Antibody Fv variants against a Nostoc DUF433 protein

The target was a DUF433 domain-containing protein from Nostoc: MDWRQYIHSDPKILLGKPTVKGTRLSVEFLLGLFAAGWTQQQVLENYPTLSSEALRAVFTFTAECMREESLYTLPLLSEAG

The starting Fv, with VH and VL each numbered sequentially, was: VH: QVQLVQSGAEVKKPGSSVKVSCKASGGDFIYSEVSWVRQAPGQGLEYLGYILIAEDYSNYNEKFKGRVTITADKSTSTAYMELSSLRSEDTAVYYCARNSANKRSTASPLSVWGQGTMVTVSS VL: DVVMTQSPLSLPVTLGQPASISCRSSQSLLQINGINLLNWFQQRPGQSPRRLIYKGSTRDSGVPDRFSGSGSGTDFTLKISRVEAEDVGVYYCMQDVDYTDTFGQGTKLEIK

In silico complex, binder last:
Amino acid sequence: MDWRQYIHSDPKILLGKPTVKGTRLSVEFLLGLFAAGWTQQQVLENYPTLSSEALRAVFTFTAECMREESLYTLPLLSEAG
Amino acid sequence: QVQLVQSGAEVKKPGSSVKVSCKASGGDFIYSEVSWVRQAPGQGLEYLGYILIAEDYSNYNEKFKGRVTITADKSTSTAYMELSSLRSEDTAVYYCARNSANKRSTASPLSVWGQGTMVTVSS
Amino acid sequence: DVVMTQSPLSLPVTLGQPASISCRSSQSLLQINGINLLNWFQQRPGQSPRRLIYKGSTRDSGVPDRFSGSGSGTDFTLKISRVEAEDVGVYYCMQDVDYTDTFGQGTKLEIK
């Protein structure tokens, strides 16, 4: 799928964090819900401006970002906060 | 059952500040957005701004930038709106509103409004 | 800023008759993904506002089906197919595009 139809960065929204178009919901926030154990159904029911396509775009975008970036070292603690 | 309970009515002098609280019960407060709206007597609704709790990010209506501060305390599930340099035209009912983010409920998250807080600014 | 303009500002209606409220925005509220960021609220006398319609045309849970929203881009309409006594109040449109949200001036619906 083309995630660019669903994800954008607007400096007026969360200082330009990637967000779902038409919402104030960042990719980071949505991934955090899933990391906290929310199901897709729970997310869609609680944020009715989202669609299942938008959520697929969140994961597609994130997967593409991970593929194109250097691996982060897991115990990289205490770099200046 | 998401509910928002606001602090009580206040009478303030011009030039002072007011801080209205909005305590949430039910739902998962950290995943919510809390908005603030006011209504002067006999007038329409006027948007002040919002806070995204998880992001700790606030954004304000330009008309009120520099005078309004919206914050939240996650430990008490309470959002706050502070308005400084009060004038008589700030006399209004102040409402908080939020979505009902609730992992344990399948109910549609509806716009939920507090009961309103009357703030009167008079000499 | 996005300016929201409602008409009429006062709307006397006979019980059982239809009512129609217009909302116009200074900028398009239609997003690239096809969603219109336009909400409708009802405020009954002495009560807090209640959301009726979001995304231009989607009714909120528990809103009677006599309420409908239509329009796209810059022109939106809220319709009540048959006005009931409980529909008395003020109706507001609100845009959600630039994240500083603004309301229309309100339309006061009264039974004549």

All structures and outcomes described here came from computational prediction, and none was measured.

Trial 1 combined VH Y57I with VL K55W. The tyrosine lay against target loop residues L14 and L15, while the lysine only grazed target P48. The pair was predicted to impair binding, so the starting design remained the incumbent. The variant could not be placed reliably on the target, but a shorter, branched side chain may have covered the leucines less well than the ring.

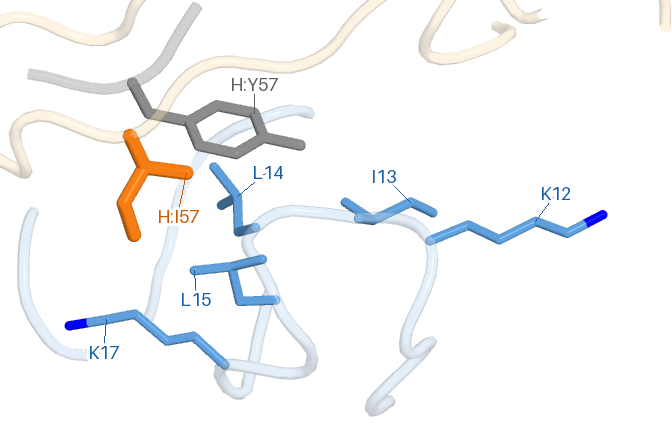
VH Y57I near target L14 and L15, with the old side chain gray, the new one orange and target residues blue. Only one of the repeated predictions is pictured each time, with dashes for its possible hydrogen bonds; some don't hold up in repeat predictions, and the text doesn't count them.

Trial 2 made VH Y31V/N102P. VH Y31 sat against target F29, L33 and W38 and made a backbone hydrogen bond to Y47; the backbone of VH N102 bonded to target N46. Predicted binding was severely impaired, and the model gave no trustworthy arrangement. Valine probably underfilled the hydrophobic patch, while proline, which lacks an amide hydrogen and restricts the main chain, may have disturbed CDR-H3.

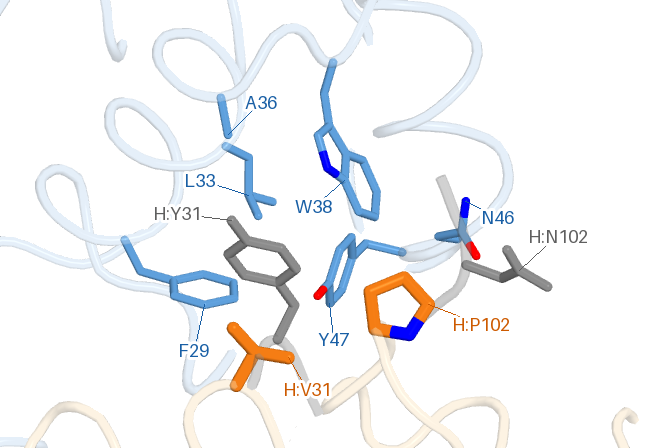
VH Y31V/N102P with target F29, L33, W38, N46 and Y47.

In trial 3, VH E55D accompanied VL L37W. The glutamate contacted target L14, formed a salt bridge with K17 and hydrogen-bonded to S26, and the VL leucine rested on target G22. These mutations were predicted to impair binding. The new contacts were uncertain, though aspartate might have fallen short of its polar partners, or tryptophan crowded the glycine loop.

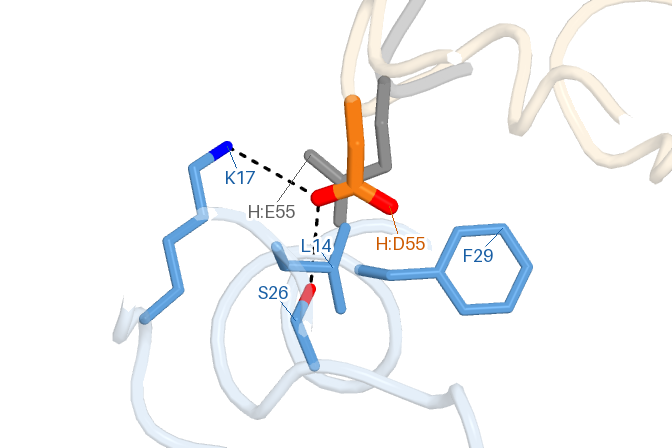
VH E55D beside target L14, K17, S26 and F29.

Trial 4 replaced two tyrosines through VH Y31T and VL Y99I. The first occupied the target's F29, L33 and W38 patch, and the second leaned on target I13. The prediction was for impaired binding, with no dependable geometry. Both mutations traded a broad ring for a compact, beta-branched side chain, so lost surface contact was a plausible cause at either site.

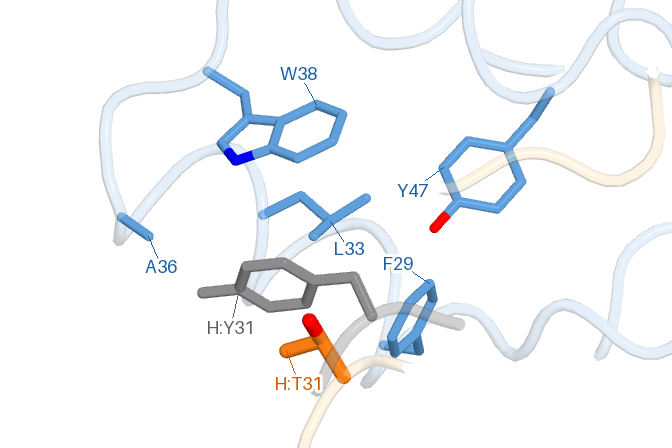
VH Y31T with target F29, L33, A36, W38 and Y47.

Trial 5, VH E33D/E55D, shortened the glutamates that formed salt bridges with target R24 and K17, respectively. This was predicted to impair binding, and the complex was left poorly defined. Since both charges were preserved, the result suggested that the reach or orientation of at least one carboxylate mattered.

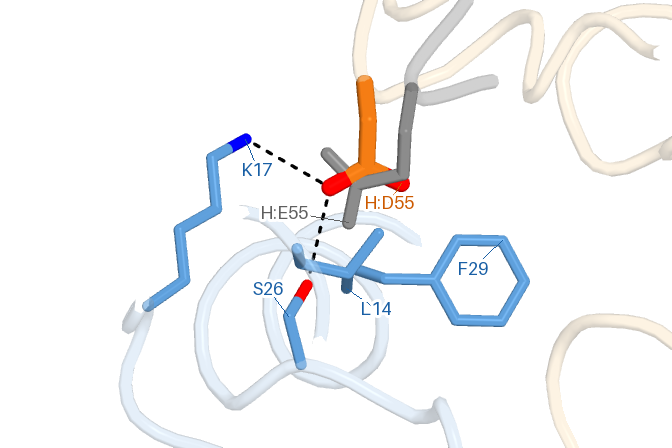
VH E55D and the neighbouring target residues L14, K17 and S26.

Trial 6 paired VH Y50N with VL D101L. Both original residues engaged target R24, the tyrosine by lying against it and the aspartate through a salt bridge. A large impairment of binding was predicted. No reliable structure emerged, but removing an aromatic surface and a countercharge together probably left the arginine poorly accommodated.

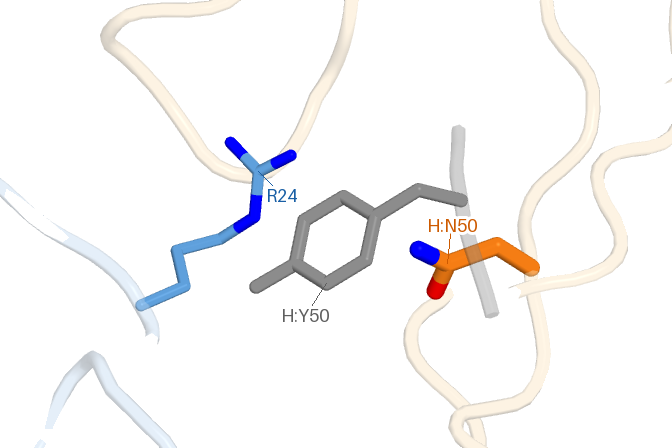
VH Y50N next to target R24.

Trial 7 introduced VH T106Y/A107H at CDR-H3 positions that had only brushed target E45. The change was predicted to impair binding. Yet VH Y106 contacted target P48 and made a main-chain hydrogen bond with E45, VH H107 both contacted target N46 and bonded to its main chain, and VH Y57 gained a bond to the target L14 backbone. These added contacts did not explain the result.

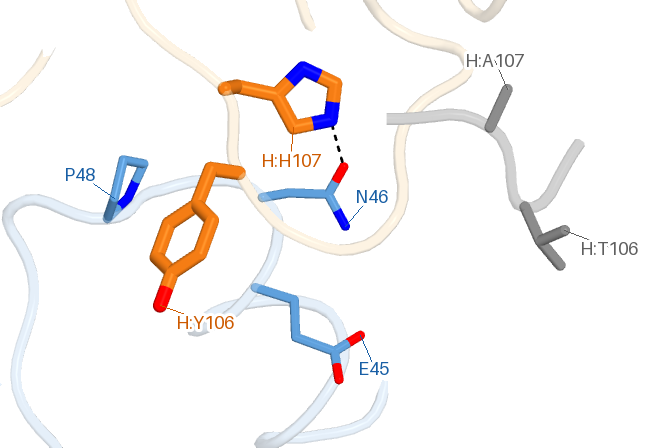
VH T106Y/A107H with target E45, N46 and P48, the old binder superposed on the new pose.

Trial 8 tested VH Y31F/S108P. The tyrosine filled the hydrophobic patch around target L33, and the serine made marginal contact with target E45. Predicted binding was essentially unchanged, and the starting design stayed the incumbent. Phenylalanine kept the tyrosine's contacts and added target A36, proline met target P48, and VH K103 settled against target Q42. The hydroxyl at VH 31 therefore looked dispensable, unless the proline masked a loss.

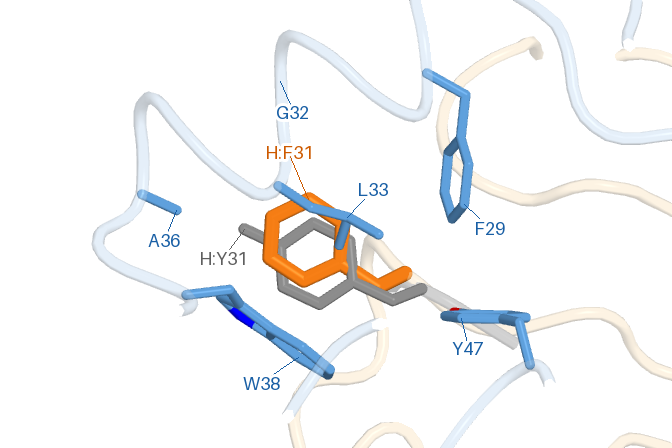
VH Y31F among target F29, L33, A36, W38 and Y47.

Trial 9 joined VH P109K to VL K55W. The proline nestled against target E45, N46 and P48, and the VL lysine just reached that same P48. Binding was predicted to be impaired, and the placement was unreliable. A long, charged residue may have fitted poorly where the compact ring had been, although the tryptophan, shared with trial 1, could also have been responsible.

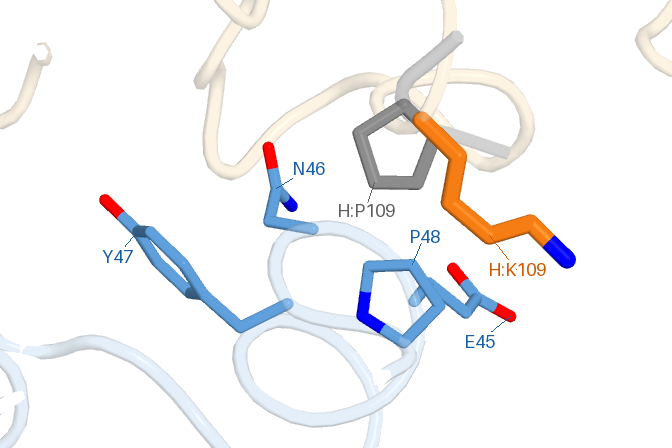
VH P109K alongside target E45, N46, Y47 and P48.

Trial 10 made VH S100A/T106K, where the serine had lightly touched target N46 and the threonine target E45. The pair was predicted to improve binding and became the incumbent. Both new residues remained marginal contacts, but VH Y57 gained a hydrogen bond to the target L14 backbone, and the VL D98 backbone gained one to target R24. A subtle reseating of the loops was possible, as was attraction between the lysine and target E45; the local contacts offered no clear explanation.

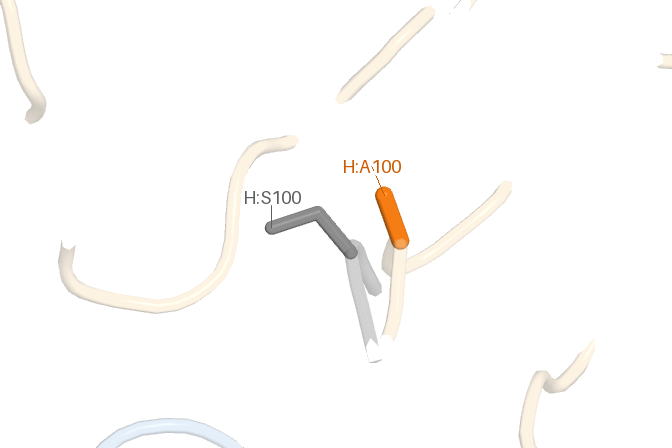
VH S100A, with no target residue near enough to be drawn.

Trial 11 applied VH E33V/S108T to this new incumbent. The glutamate was salt-bridged to target R24, whereas the serine had no persistent contact. The mutations were predicted to impair binding sharply and were dropped. With no credible pose to inspect, the likeliest cause was the loss of a countercharge for the arginine, consistent with trials 5 and 6.

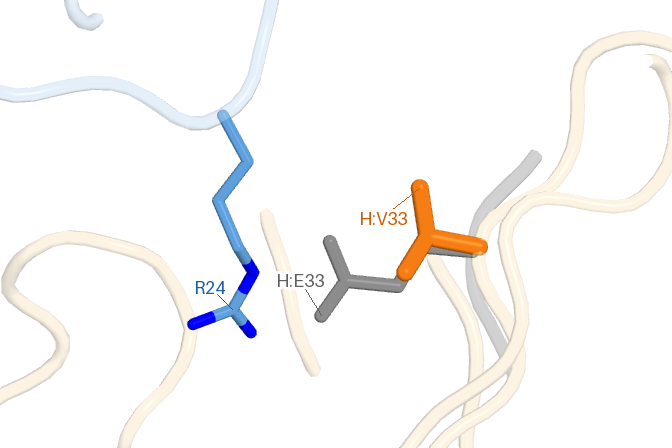
VH E33V and target R24, with the variant superposed on the earlier design's pose.

In trial 12, VH A101V/K106T enlarged an alanine that skimmed target W38, N46 and Y47, and restored threonine in place of a lysine that grazed target E45. Predicted binding improved, and this variant became the incumbent, retaining VH S100A. Valine now fitted snugly against those same residues, and threonine against target E45. The extra methyl groups plausibly filled a small gap beside the aromatic rings, though their effect was not isolated. The lysine from trial 10 was evidently dispensable here.

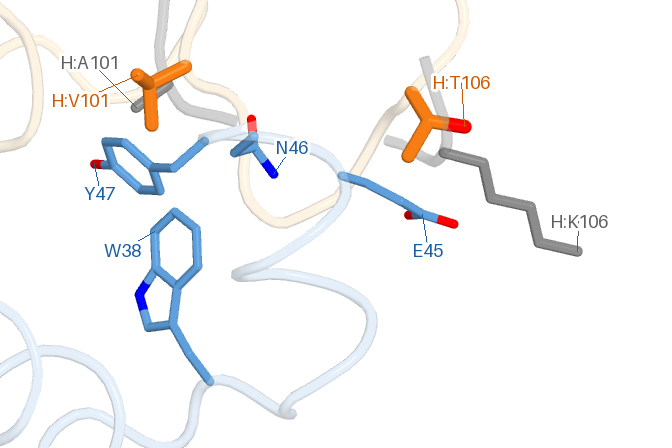
VH A101V/K106T with target W38, E45, N46 and Y47.

Trial 13 combined VH R104Y with VL Q31R. The VH arginine had no stable partner, and the glutamine only brushed target G22. Predicted binding stayed about level, so the incumbent was kept. The new tyrosine grazed target Q42 and the new VL arginine lay against target G22. Meanwhile, VL Y99 lost a hydrogen bond to target D10 acquired in trial 12, and VL D98 approached that like-charged residue. Small gains and losses may have cancelled.

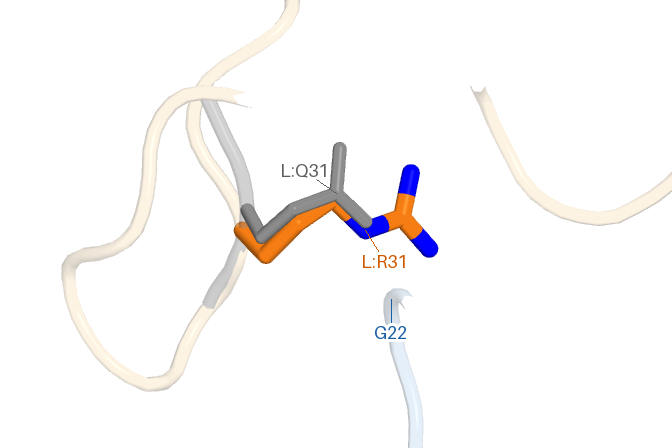
VL Q31R beside target G22.

Trial 14 made VH Y31V/Y57N. The first tyrosine covered target F29, L33 and W38; the second covered target L14 and L15 and bonded to the L14 backbone. This combination was predicted to impair binding greatly, and it could not be positioned with confidence. Taking rings away from both hydrophobic patches probably cost too much buried surface.

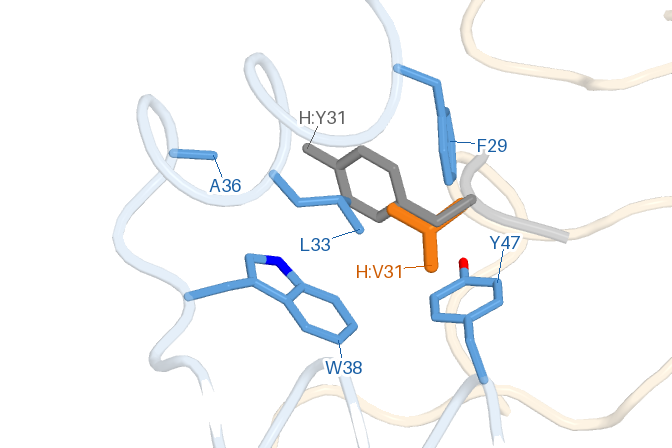
VH Y31V facing target F29, L33, A36, W38 and Y47.

Trial 15 tried VH Y31L/Y50W, replacing the tyrosine on the target's F29, L33 and W38 patch and the one that flanked and hydrogen-bonded to target R24. Predicted binding was heavily impaired. Leucine nevertheless kept the same partners, and tryptophan contacted target I13 and R24, though without the hydrogen bond. The contacts hardly accounted for so large an effect; leucine may have matched the patch less closely than a ring, or the indole may have been too bulky.

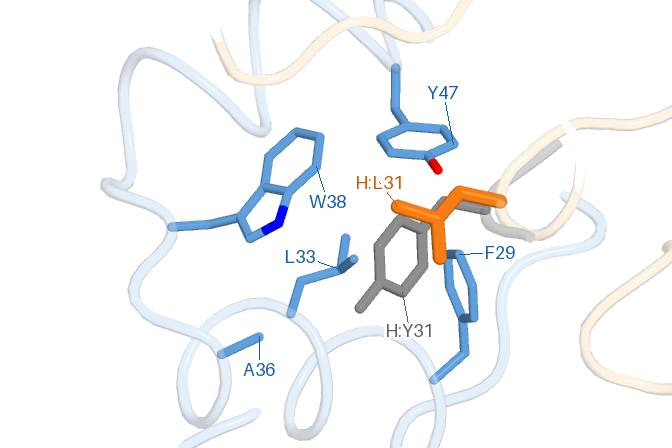
VH Y31L with target F29, L33, W38 and Y47.

Trial 16 paired VH R104D with VL T100L, at positions where neither residue had held a consistent target contact. The mutations were predicted to improve binding, and both entered the incumbent. Aspartate just reached target Q42, and leucine just reached target R24. VL Y99 gained a backbone hydrogen bond to target R24 while losing its bond to D10, and VH E55 lost both its salt bridge with target K17 and its unfavorable proximity to E28. The benefit may have been indirect, through an adjustment of CDR-L3 around the target arginine.

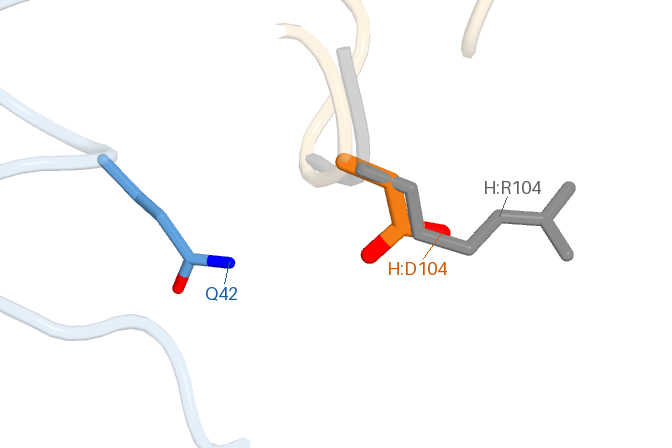
VH R104D near target Q42.

Trial 17 combined VH D104Y with VL Q31N. The aspartate had lightly touched target Q42, and the glutamine target K21 and G22. No appreciable change in binding was predicted, and the incumbent stood. Tyrosine likewise grazed target Q42, while asparagine brushed target T49. VL N33 bonded to target S51, and VH E55 regained both the target K17 bridge and its proximity to E28, but VH P109 lost its packing with target N46 and P48, as did VL I32 with target Q5. An acid at VH 104 thus seemed inessential.

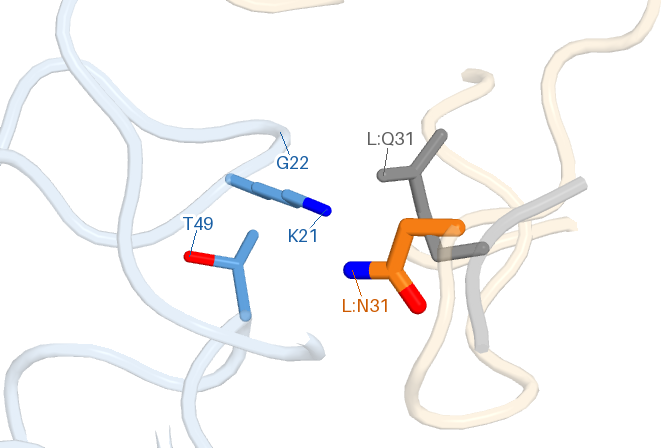
VL Q31N with target K21, G22 and T49.

Trial 18 joined VH Y50Q to VL Q31W. The tyrosine lay along target R24, and the VL glutamine skimmed target K21 and G22. The pair was predicted to impair binding severely. Tryptophan contacted target G22 and T49 and bonded to the T49 backbone, and VL N33 gained bonds to the backbone of target P48 and L50. However, VH Q50 held no lasting contact, and packing was lost from VH E33, L52 and Y57 to target R24, L14 and L15, respectively. Loosening around the arginine probably outweighed the VL gains and a restored bridge from VH E55 to target K17.

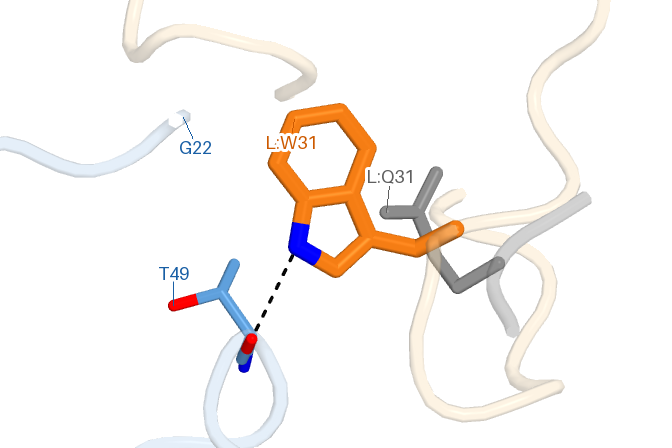
VL Q31W with target G22 and T49, the old binder superposed on the new pose.

The best design overall was the variant from trial 16, carrying VH S100A/A101V/R104D and VL T100L. Together these mutations were predicted to improve binding greatly over the start, and the interface was modelled with confidence.

Its sequence was: VH: QVQLVQSGAEVKKPGSSVKVSCKASGGDFIYSEVSWVRQAPGQGLEYLGYILIAEDYSNYNEKFKGRVTITADKSTSTAYMELSSLRSEDTAVYYCARNAVNKDSTASPLSVWGQGTMVTVSS VL: DVVMTQSPLSLPVTLGQPASISCRSSQSLLQINGINLLNWFQQRPGQSPRRLIYKGSTRDSGVPDRFSGSGSGTDFTLKISRVEAEDVGVYYCMQDVDYLDTFGQGTKLEIK

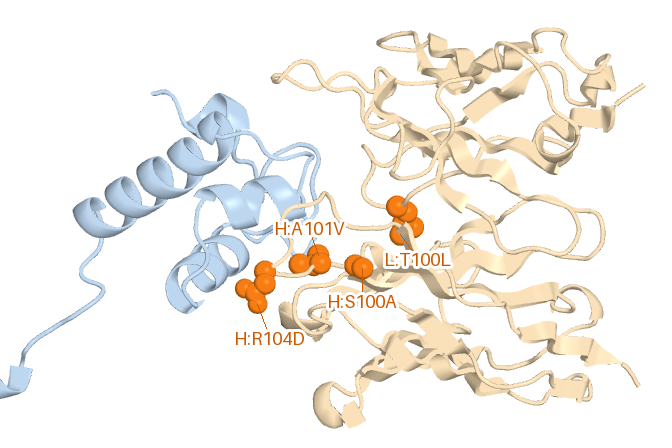
The whole final complex, with the target pale blue, the binder pale orange and side chains that differ from the start as orange spheres.

The predictions favored a binder that surrounded target R24 with acidic and aromatic side chains: glutamate at VH 33, aspartate at VL 101 and tyrosine at VH 50. They also favored a ring at VH 31, tyrosine or apparently phenylalanine, over target F29, L33 and W38, and tyrosines at VH 57 and VL 99 along the target loop from K12 to L15, with VH E55 reaching target S26. In CDR-H3, the preferred design placed compact nonpolar residues, VH A100, V101 and P109, around target N46, while VH N102 and K103 supplied backbone hydrogen bonds. VH 104 and VL 31 appeared more tolerant.

Because mutations always came in pairs, these preferences for single positions remained inferences. The changes to avoid, by prediction, were shortening or neutralizing the interface acids, exchanging the interface rings for smaller aliphatic or polar residues, and replacing VH Y50 even with another aromatic. No variant with an added tryptophan was favored, and extra contacts at the rim did not compensate when those around target R24 were lost.